Substitutions in a nanobody designed against a DUF1491 protein

The target, a DUF1491 domain-containing protein from Alphaproteobacteria: MLVAGDRLPTHIWIDAHLKRCSVEGIPAVIINSGEKMGGTVLLKIYQVGVGCRLMSQMRDLDGNLSWYPAHREEVIDEYNADEYIKKSIDRDPDLWVMEIESRDGTVPVDGL

The starting nanobody (VHH): QVQLQESGGGLVQAGGSLRLSCTVSGRTDDIYVSGWFRQAAGKGREFVAAMLWEYDKTYHTDSVKGRFTISKDSAKNTMYLQMNSLKPEDTAVYYCAHSPSVVSFLRESGYDNWGQGTQVTVSS

Predicted structure:
């Protein structure tokens, strides 16, 4: 058994990243609260003048965190992003959704 | 729409091998993640393996790691499940599935399109 310092309950991970965004002056909000301990995270990254990226959190069985675009079309308009988010929440009530507004497309999220 | 057809199932002795194929037709530009699930008699459909096509990233459930390998042939719009060292507990109907979204890909509910299934029977 490895010493696991990198596996946070999802709600703790979310709270830590919201605080990091707040400290850095980056608007962020929880759109949907999912399962506290092991819910997966979907990020809506909104960039004014560009569009939205939806990034899905993916953990392997060893707990390694990776992010992938939720769809092949990485940048979509906000209306379609919000419709996708609604559908995703309906399909998976354990899903967390967090929105971050980024000026340059970067976000202070671990693994991104 | 996307249509899926599995093939390659059958009867095999324990320790043997089979390769399942999943051929995709229709609007193939909607394929982003593909998966294999299986359903043993009297049980629910469970995750076996998945692949993100654009990234060649694969995932396997613990009970099949090292024995099953998911792969693709993009030119043929075909996904494969190579099943080696088969055990009687692998007996099930195997389904392939596709989704334009990777969200919840380890769950049945994460997939939009399903094949009809192919029976795999592993005799002791």

Residues are numbered sequentially along each chain, without an antibody numbering scheme. The target site comprised strand residues S56 to D60, Y68 and P69, helix residues Y84, K87, S88 and R91, and loop residues including L61, D62, A70 to R72, D92, D94 and L95. The nanobody's CDR1 lay along P69 to R72, its CDR2 covered M58 and Y68, and its CDR3 reached from M58 to the charged patch around R91.

All structures were computed, and each change in binding reflects how a structure prediction model rated the interface, not a measurement. Each design was compared with the parent sequence, meaning the best one so far.

The first design changed S to N at position 101, in CDR3, and scored far below the parent sequence. The serine had rested against the target's H71 and Y84 and hydrogen-bonded to Y84. With asparagine the model could not place the nanobody reliably, perhaps because the larger amide fitted this spot poorly.

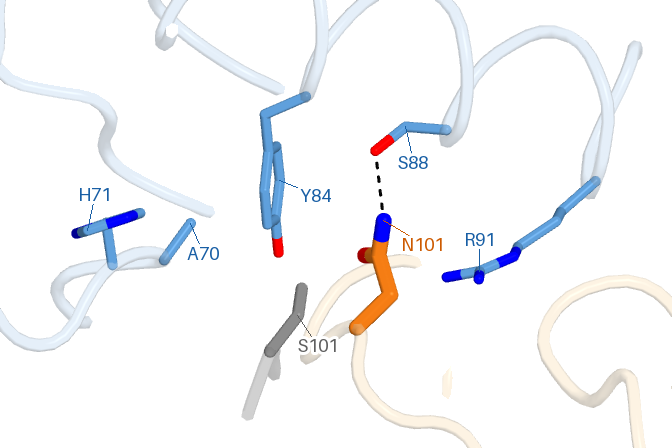
S to N at position 101 near the target's H71, Y84 and R91, with the old side chain gray, the new one orange and target residues blue. In every panel, a dashed line is a polar contact in that particular model; some don't hold up in repeat predictions, and the text doesn't count them.

Changing S to L at position 99, also in CDR3, was predicted to diminish binding greatly. The serine had no steady contact with the target, so no lost interaction explained why the binding mode became uncertain.

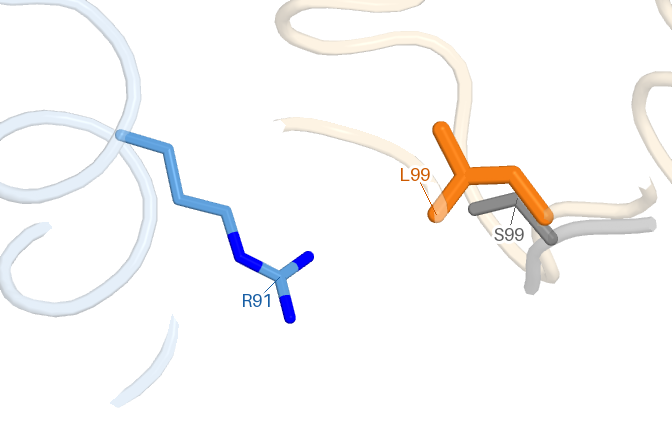
S to L at position 99, with the target's R91.

The next design paired S to N at position 101 with F to Y at position 105, and computed binding went down sharply. The nanobody's F105 had lain against the target's M58. No dependable complex emerged, but the asparagine had done as much alone, so this said little about tyrosine.

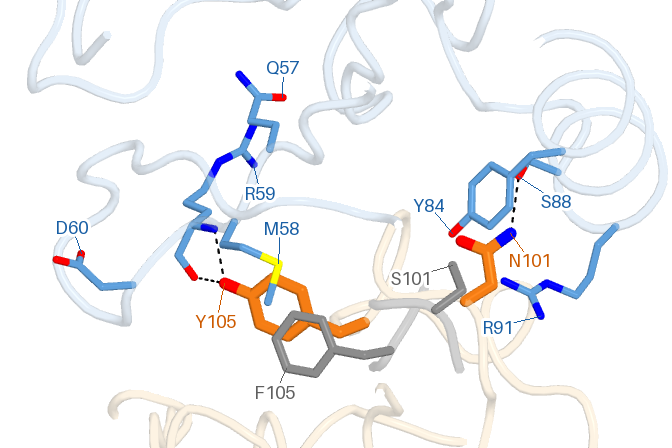
S to N at position 101 and F to Y at position 105, with the target's M58, R59 and Y84.

G to L at position 110, in CDR3, was computed to be highly unfavorable. The glycine had only grazed the target's R91, and the leucine variant had no well-defined docking. The contacts offered no explanation, though this version of the loop may have accommodated a large side chain poorly.

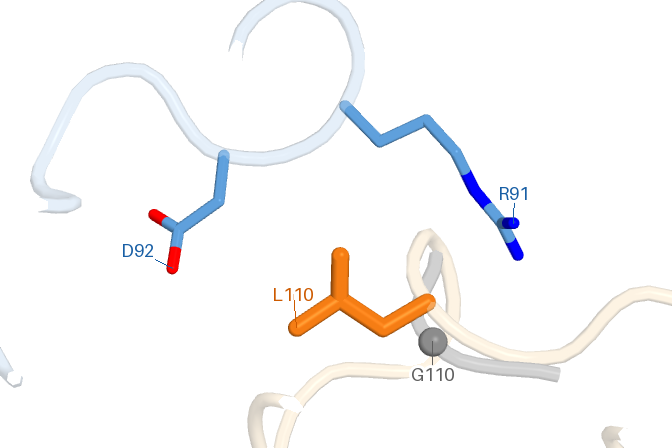
G to L at position 110, beside the target's R91 and D92.

With F to Y at position 105 and L to D at position 106, the nanobody was predicted to bind more tightly. Tyrosine kept the ring contact with the target's M58 and added a hydrogen bond to the backbone of R59, as its hydroxyl allows. Neither residue at position 106 touched the target steadily. Elsewhere, the nanobody's K57 met the target's Y68 and its V102 gained a backbone hydrogen bond to S56, while S104 lost its packing against D92 and S109 its bond to the R91 backbone. The tyrosine's new bond was an appealing explanation, but the two substitutions could not be separated. Both were carried forward in the new parent sequence.

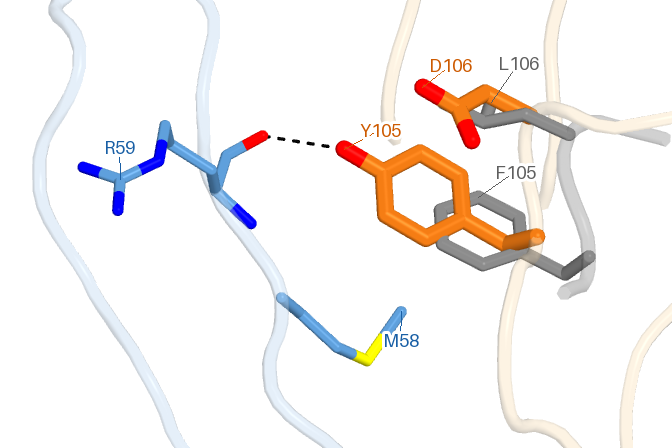
F to Y at position 105 and L to D at position 106, with the target's M58 and R59.

E to Y at position 54, in CDR2, left computed binding about level. Glutamate had formed a salt bridge with the target's R72, and tyrosine replaced it with a hydrogen bond while still lying against the arginine. The nanobody's I31 lost its backbone bond to R72, and its S109 regained the bond to the R91 backbone. A negative charge therefore seemed dispensable here, but the parent sequence stayed as it was.

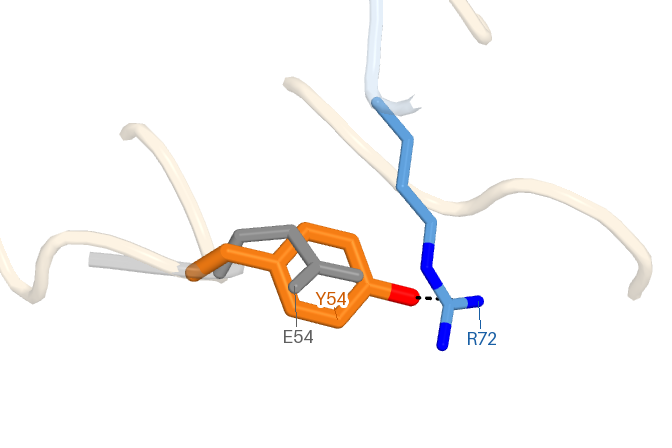
E to Y at position 54, facing the target's R72.

A design with Y to W at position 32, in CDR1, scored well below the parent sequence. The tyrosine had nestled along the target's P69, A70, H71 and R72 and hydrogen-bonded to the P69 backbone. Tryptophan gave no trustworthy arrangement. It is also aromatic, but is bulkier and holds its hydrogen-bond donor in a different place.

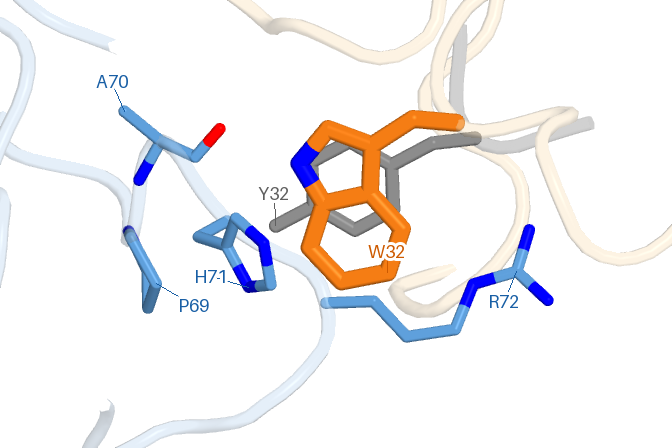
Y to W at position 32, along the target's P69 to R72.

Combining Y to I at position 55, in CDR2, with S to D at position 109, in CDR3, was predicted to weaken binding severely. The tyrosine had leaned on the target's Y68 and P69, and the serine's backbone had bonded to R91. The model no longer settled on a complex, and either substitution could have been responsible.

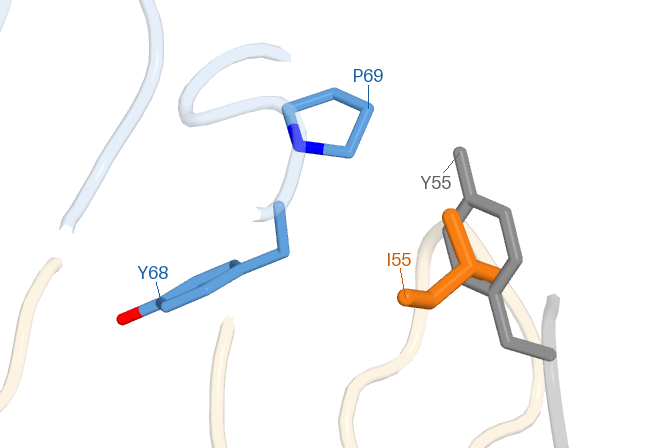
Y to I at position 55, with the target's Y68 and P69.

Y to L at position 55, on its own, sent computed binding steeply down. The nanobody's placement was again uncertain. Leucine, like isoleucine, is hydrophobic but has no flat ring, which suggested that the target's Y68 and P69 were better matched by an aromatic face.

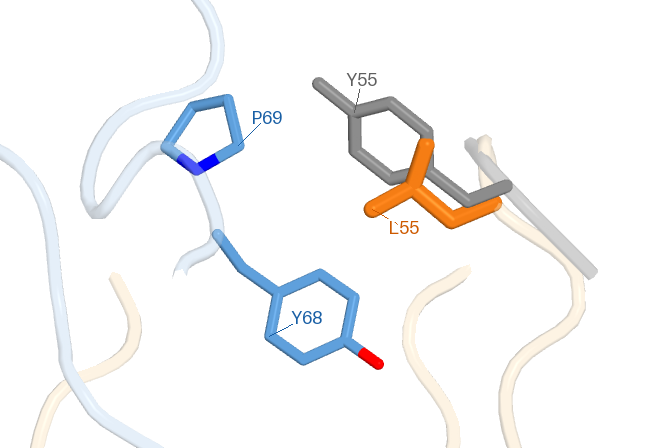
Y to L at position 55, with the target's Y68 and P69.

Y to F at position 105 together with R to G at position 107 was computed to be very unfavorable. These removed the hydroxyl that bonded to the target's R59 backbone and the positive charge that paired with its D92 and D94. No clear binding mode remained. Since the starting design had docked with phenylalanine, the lost salt bridges were the likelier cause, though this was not tested separately.

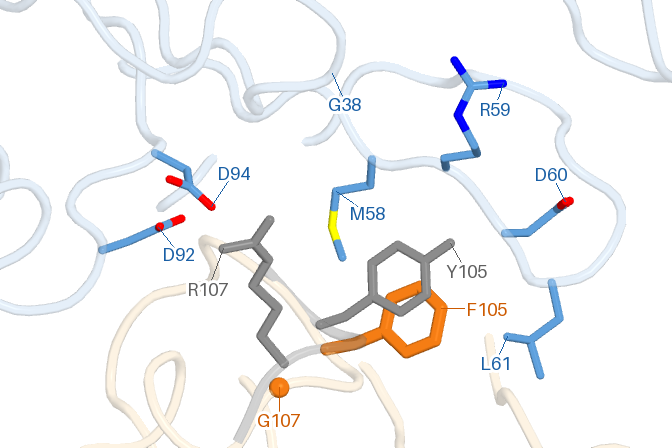
Y to F at position 105 and R to G at position 107, with the target's M58, R59, D92 and D94.

The design carrying Y to K at position 32 was predicted to bind far more weakly. Its docking was unresolved. Lysine can donate hydrogen bonds, but it offers no ring to the target's P69 to R72 stretch and would bring a positive charge near R72.

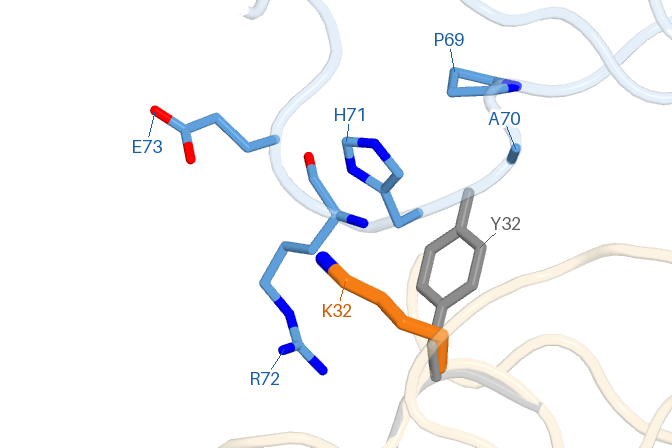
Y to K at position 32, laid onto the earlier design's pose, with the target's P69 to E73.

Y to F at position 32 scored far below the parent sequence. Removing only the hydroxyl, which had bonded to the target's P69 backbone, was enough to leave the complex poorly defined. Taken with tryptophan and lysine, this implied that the position needed both a ring and a precisely placed donor.

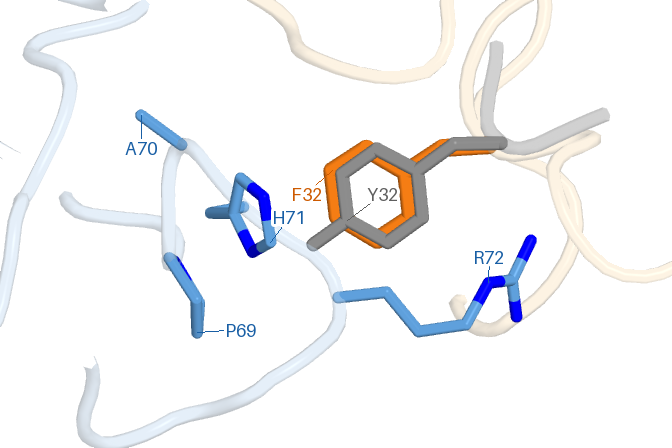
Y to F at position 32, along the target's P69 to R72.

K to R at position 57, in CDR2, plus S to V at position 99 was predicted to diminish binding heavily. The lysine had touched the target's Y68, whereas the serine had no steady partner. The model found no convincing fit. Blame could not be assigned, although both designs with a larger hydrophobic residue at position 99 had now fared badly.

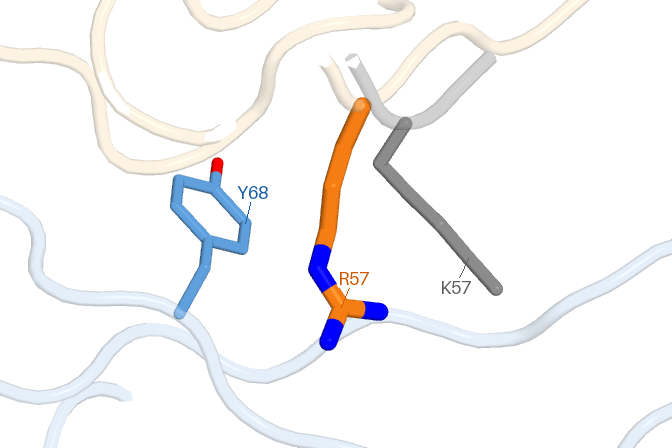
K to R at position 57, beside the target's Y68.

R to K at position 107 was predicted to boost binding. Lysine preserved the salt bridges to the target's D92 and D94 and also settled against D92, while the nanobody's S109 recovered its bond to the R91 backbone. The compact amine may have suited this acidic pair better than arginine's broad guanidinium group. This design became the parent sequence.

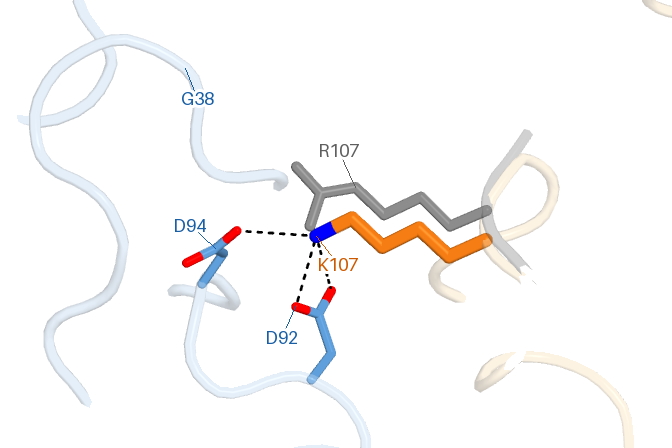
R to K at position 107, with the target's D92 and D94.

For Y to F at position 59, in CDR2, combined with Y to E at position 105, computed binding went down. Phenylalanine kept the contacts with the target's M58, R59 and D60. Glutamate still touched M58 but lost the bond to the R59 backbone. The nanobody's S101 also lost its bond to Y84, and K107 its packing against D92. The contacts pointed more toward position 105, without isolating it.

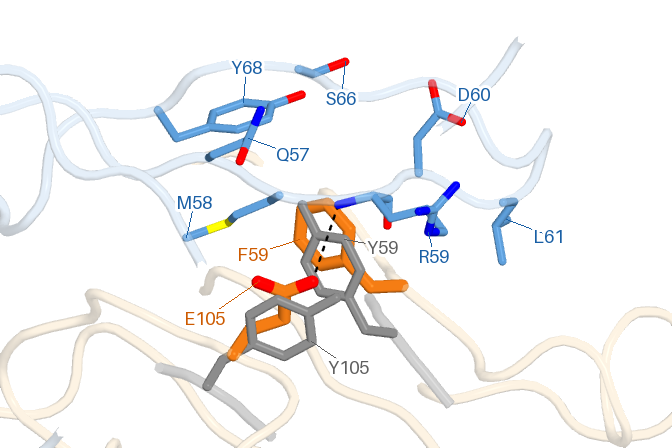
Y to F at position 59 and Y to E at position 105, with the target's M58, R59 and D60.

G to L at position 110, made in the current parent sequence, scored above it. Where glycine had hardly reached the target's R91, leucine lay against it, though the nanobody's S104 lost a hydrogen bond to D92. Arginine's long hydrocarbon stem can be a good partner for a nonpolar side chain. The same substitution had been highly unfavorable earlier, so the intervening changes at positions 105 to 107 presumably let the loop accommodate it. The leucine was kept.

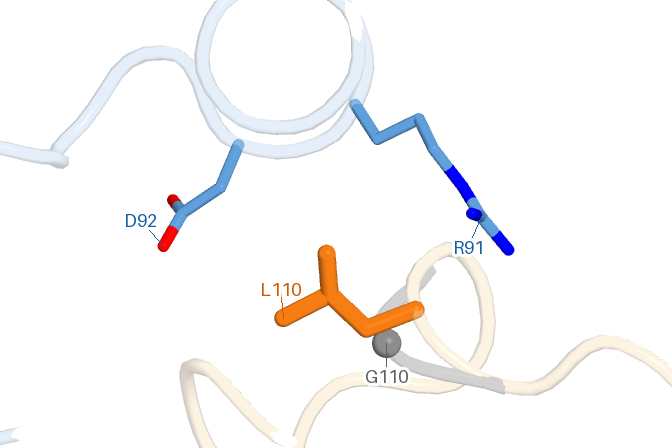
G to L at position 110, beside the target's R91 and D92.

S to N at position 101, repeated in this background, was computed to be unfavorable. This time the complex was well enough defined to read. Asparagine still touched the target's Y84, but gave up the hydrogen bond to it and the contact with H71, reaching instead to R91 and bonding to S88. The nanobody's framework residue K65 also lost its contact with L61 and its salt bridge with D62. The new interactions apparently did not repay those losses.

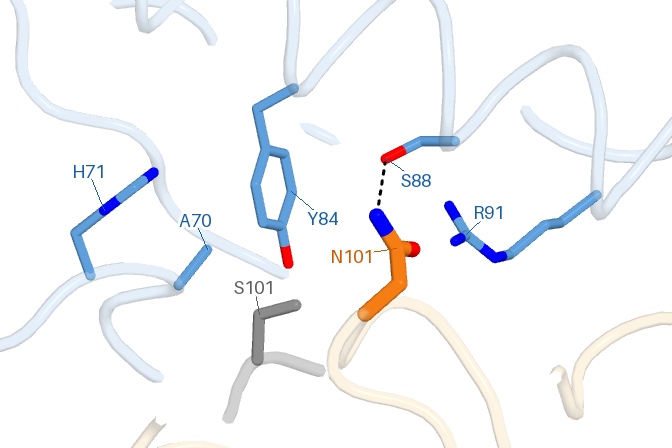
S to N at position 101, with the target's H71, Y84, S88 and R91.

S to M at position 34, in CDR1, made no appreciable difference to predicted binding. Neither side chain engaged the target consistently, and the substitution was not retained.

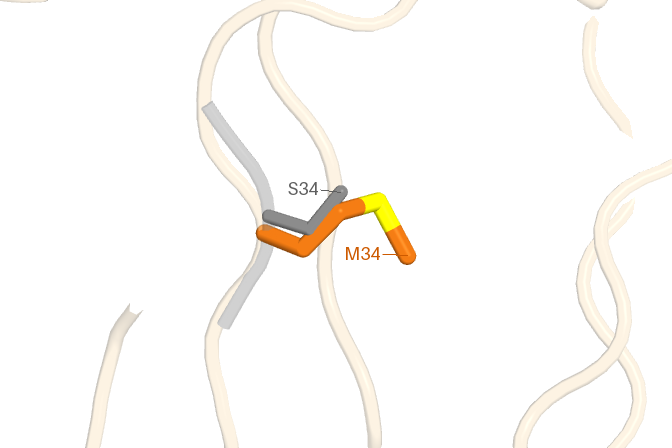
S to M at position 34, with no target residue close enough to be drawn.

With V to M at position 102, in CDR3, the design was predicted to bind more weakly. Methionine still contacted the target's M58 and A70, but the backbone hydrogen bonds to S56 and A70 disappeared, as did the contact between the nanobody's K65 and the target's L61. The longer side chain may have pushed the main chain out of position.

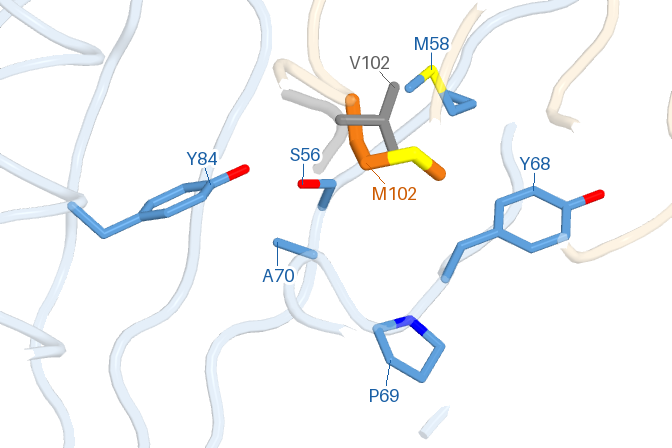
V to M at position 102, with the target's S56, M58 and A70.

The best design overall carried F to Y at position 105, L to D at position 106, R to K at position 107 and G to L at position 110. It scored far above the starting nanobody, with a confidently modelled interface.

Its sequence was: QVQLQESGGGLVQAGGSLRLSCTVSGRTDDIYVSGWFRQAAGKGREFVAAMLWEYDKTYHTDSVKGRFTISKDSAKNTMYLQMNSLKPEDTAVYYCAHSPSVVSYDKESLYDNWGQGTQVTVSS

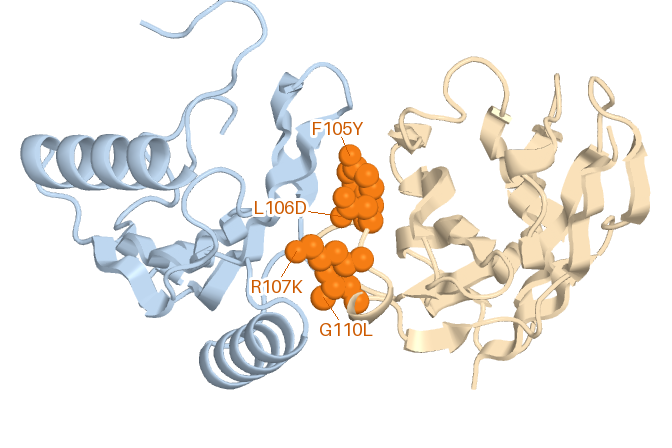
The whole final complex, with the target pale blue, the nanobody pale orange and side chains that differ from the start as orange spheres.

Against this target, the predictions favored tyrosine at nanobody position 32, lining the target's P69 to R72 and bonding to its backbone, and an aromatic ring at position 55 against Y68. In CDR3 they favored a small serine at 101 bonding to Y84, and a compact valine at 102 that left the backbone able to bond to S56 and A70. Tyrosine at 105 suited M58 and the R59 backbone, though its benefit was only seen together with aspartate at 106. Position 107 did best with lysine facing D92 and D94. Leucine at 110 helped beside R91, which also formed a salt bridge with the nanobody's D112, but only after the neighboring loop residues had changed.

Positions 34 and 54 tolerated the alternatives tried. The predictions argued against replacing the tyrosine at 32, using aliphatic residues at 55, enlarging 101 or 102 and, less certainly, adding hydrophobic bulk at 99 or removing the charge at 107.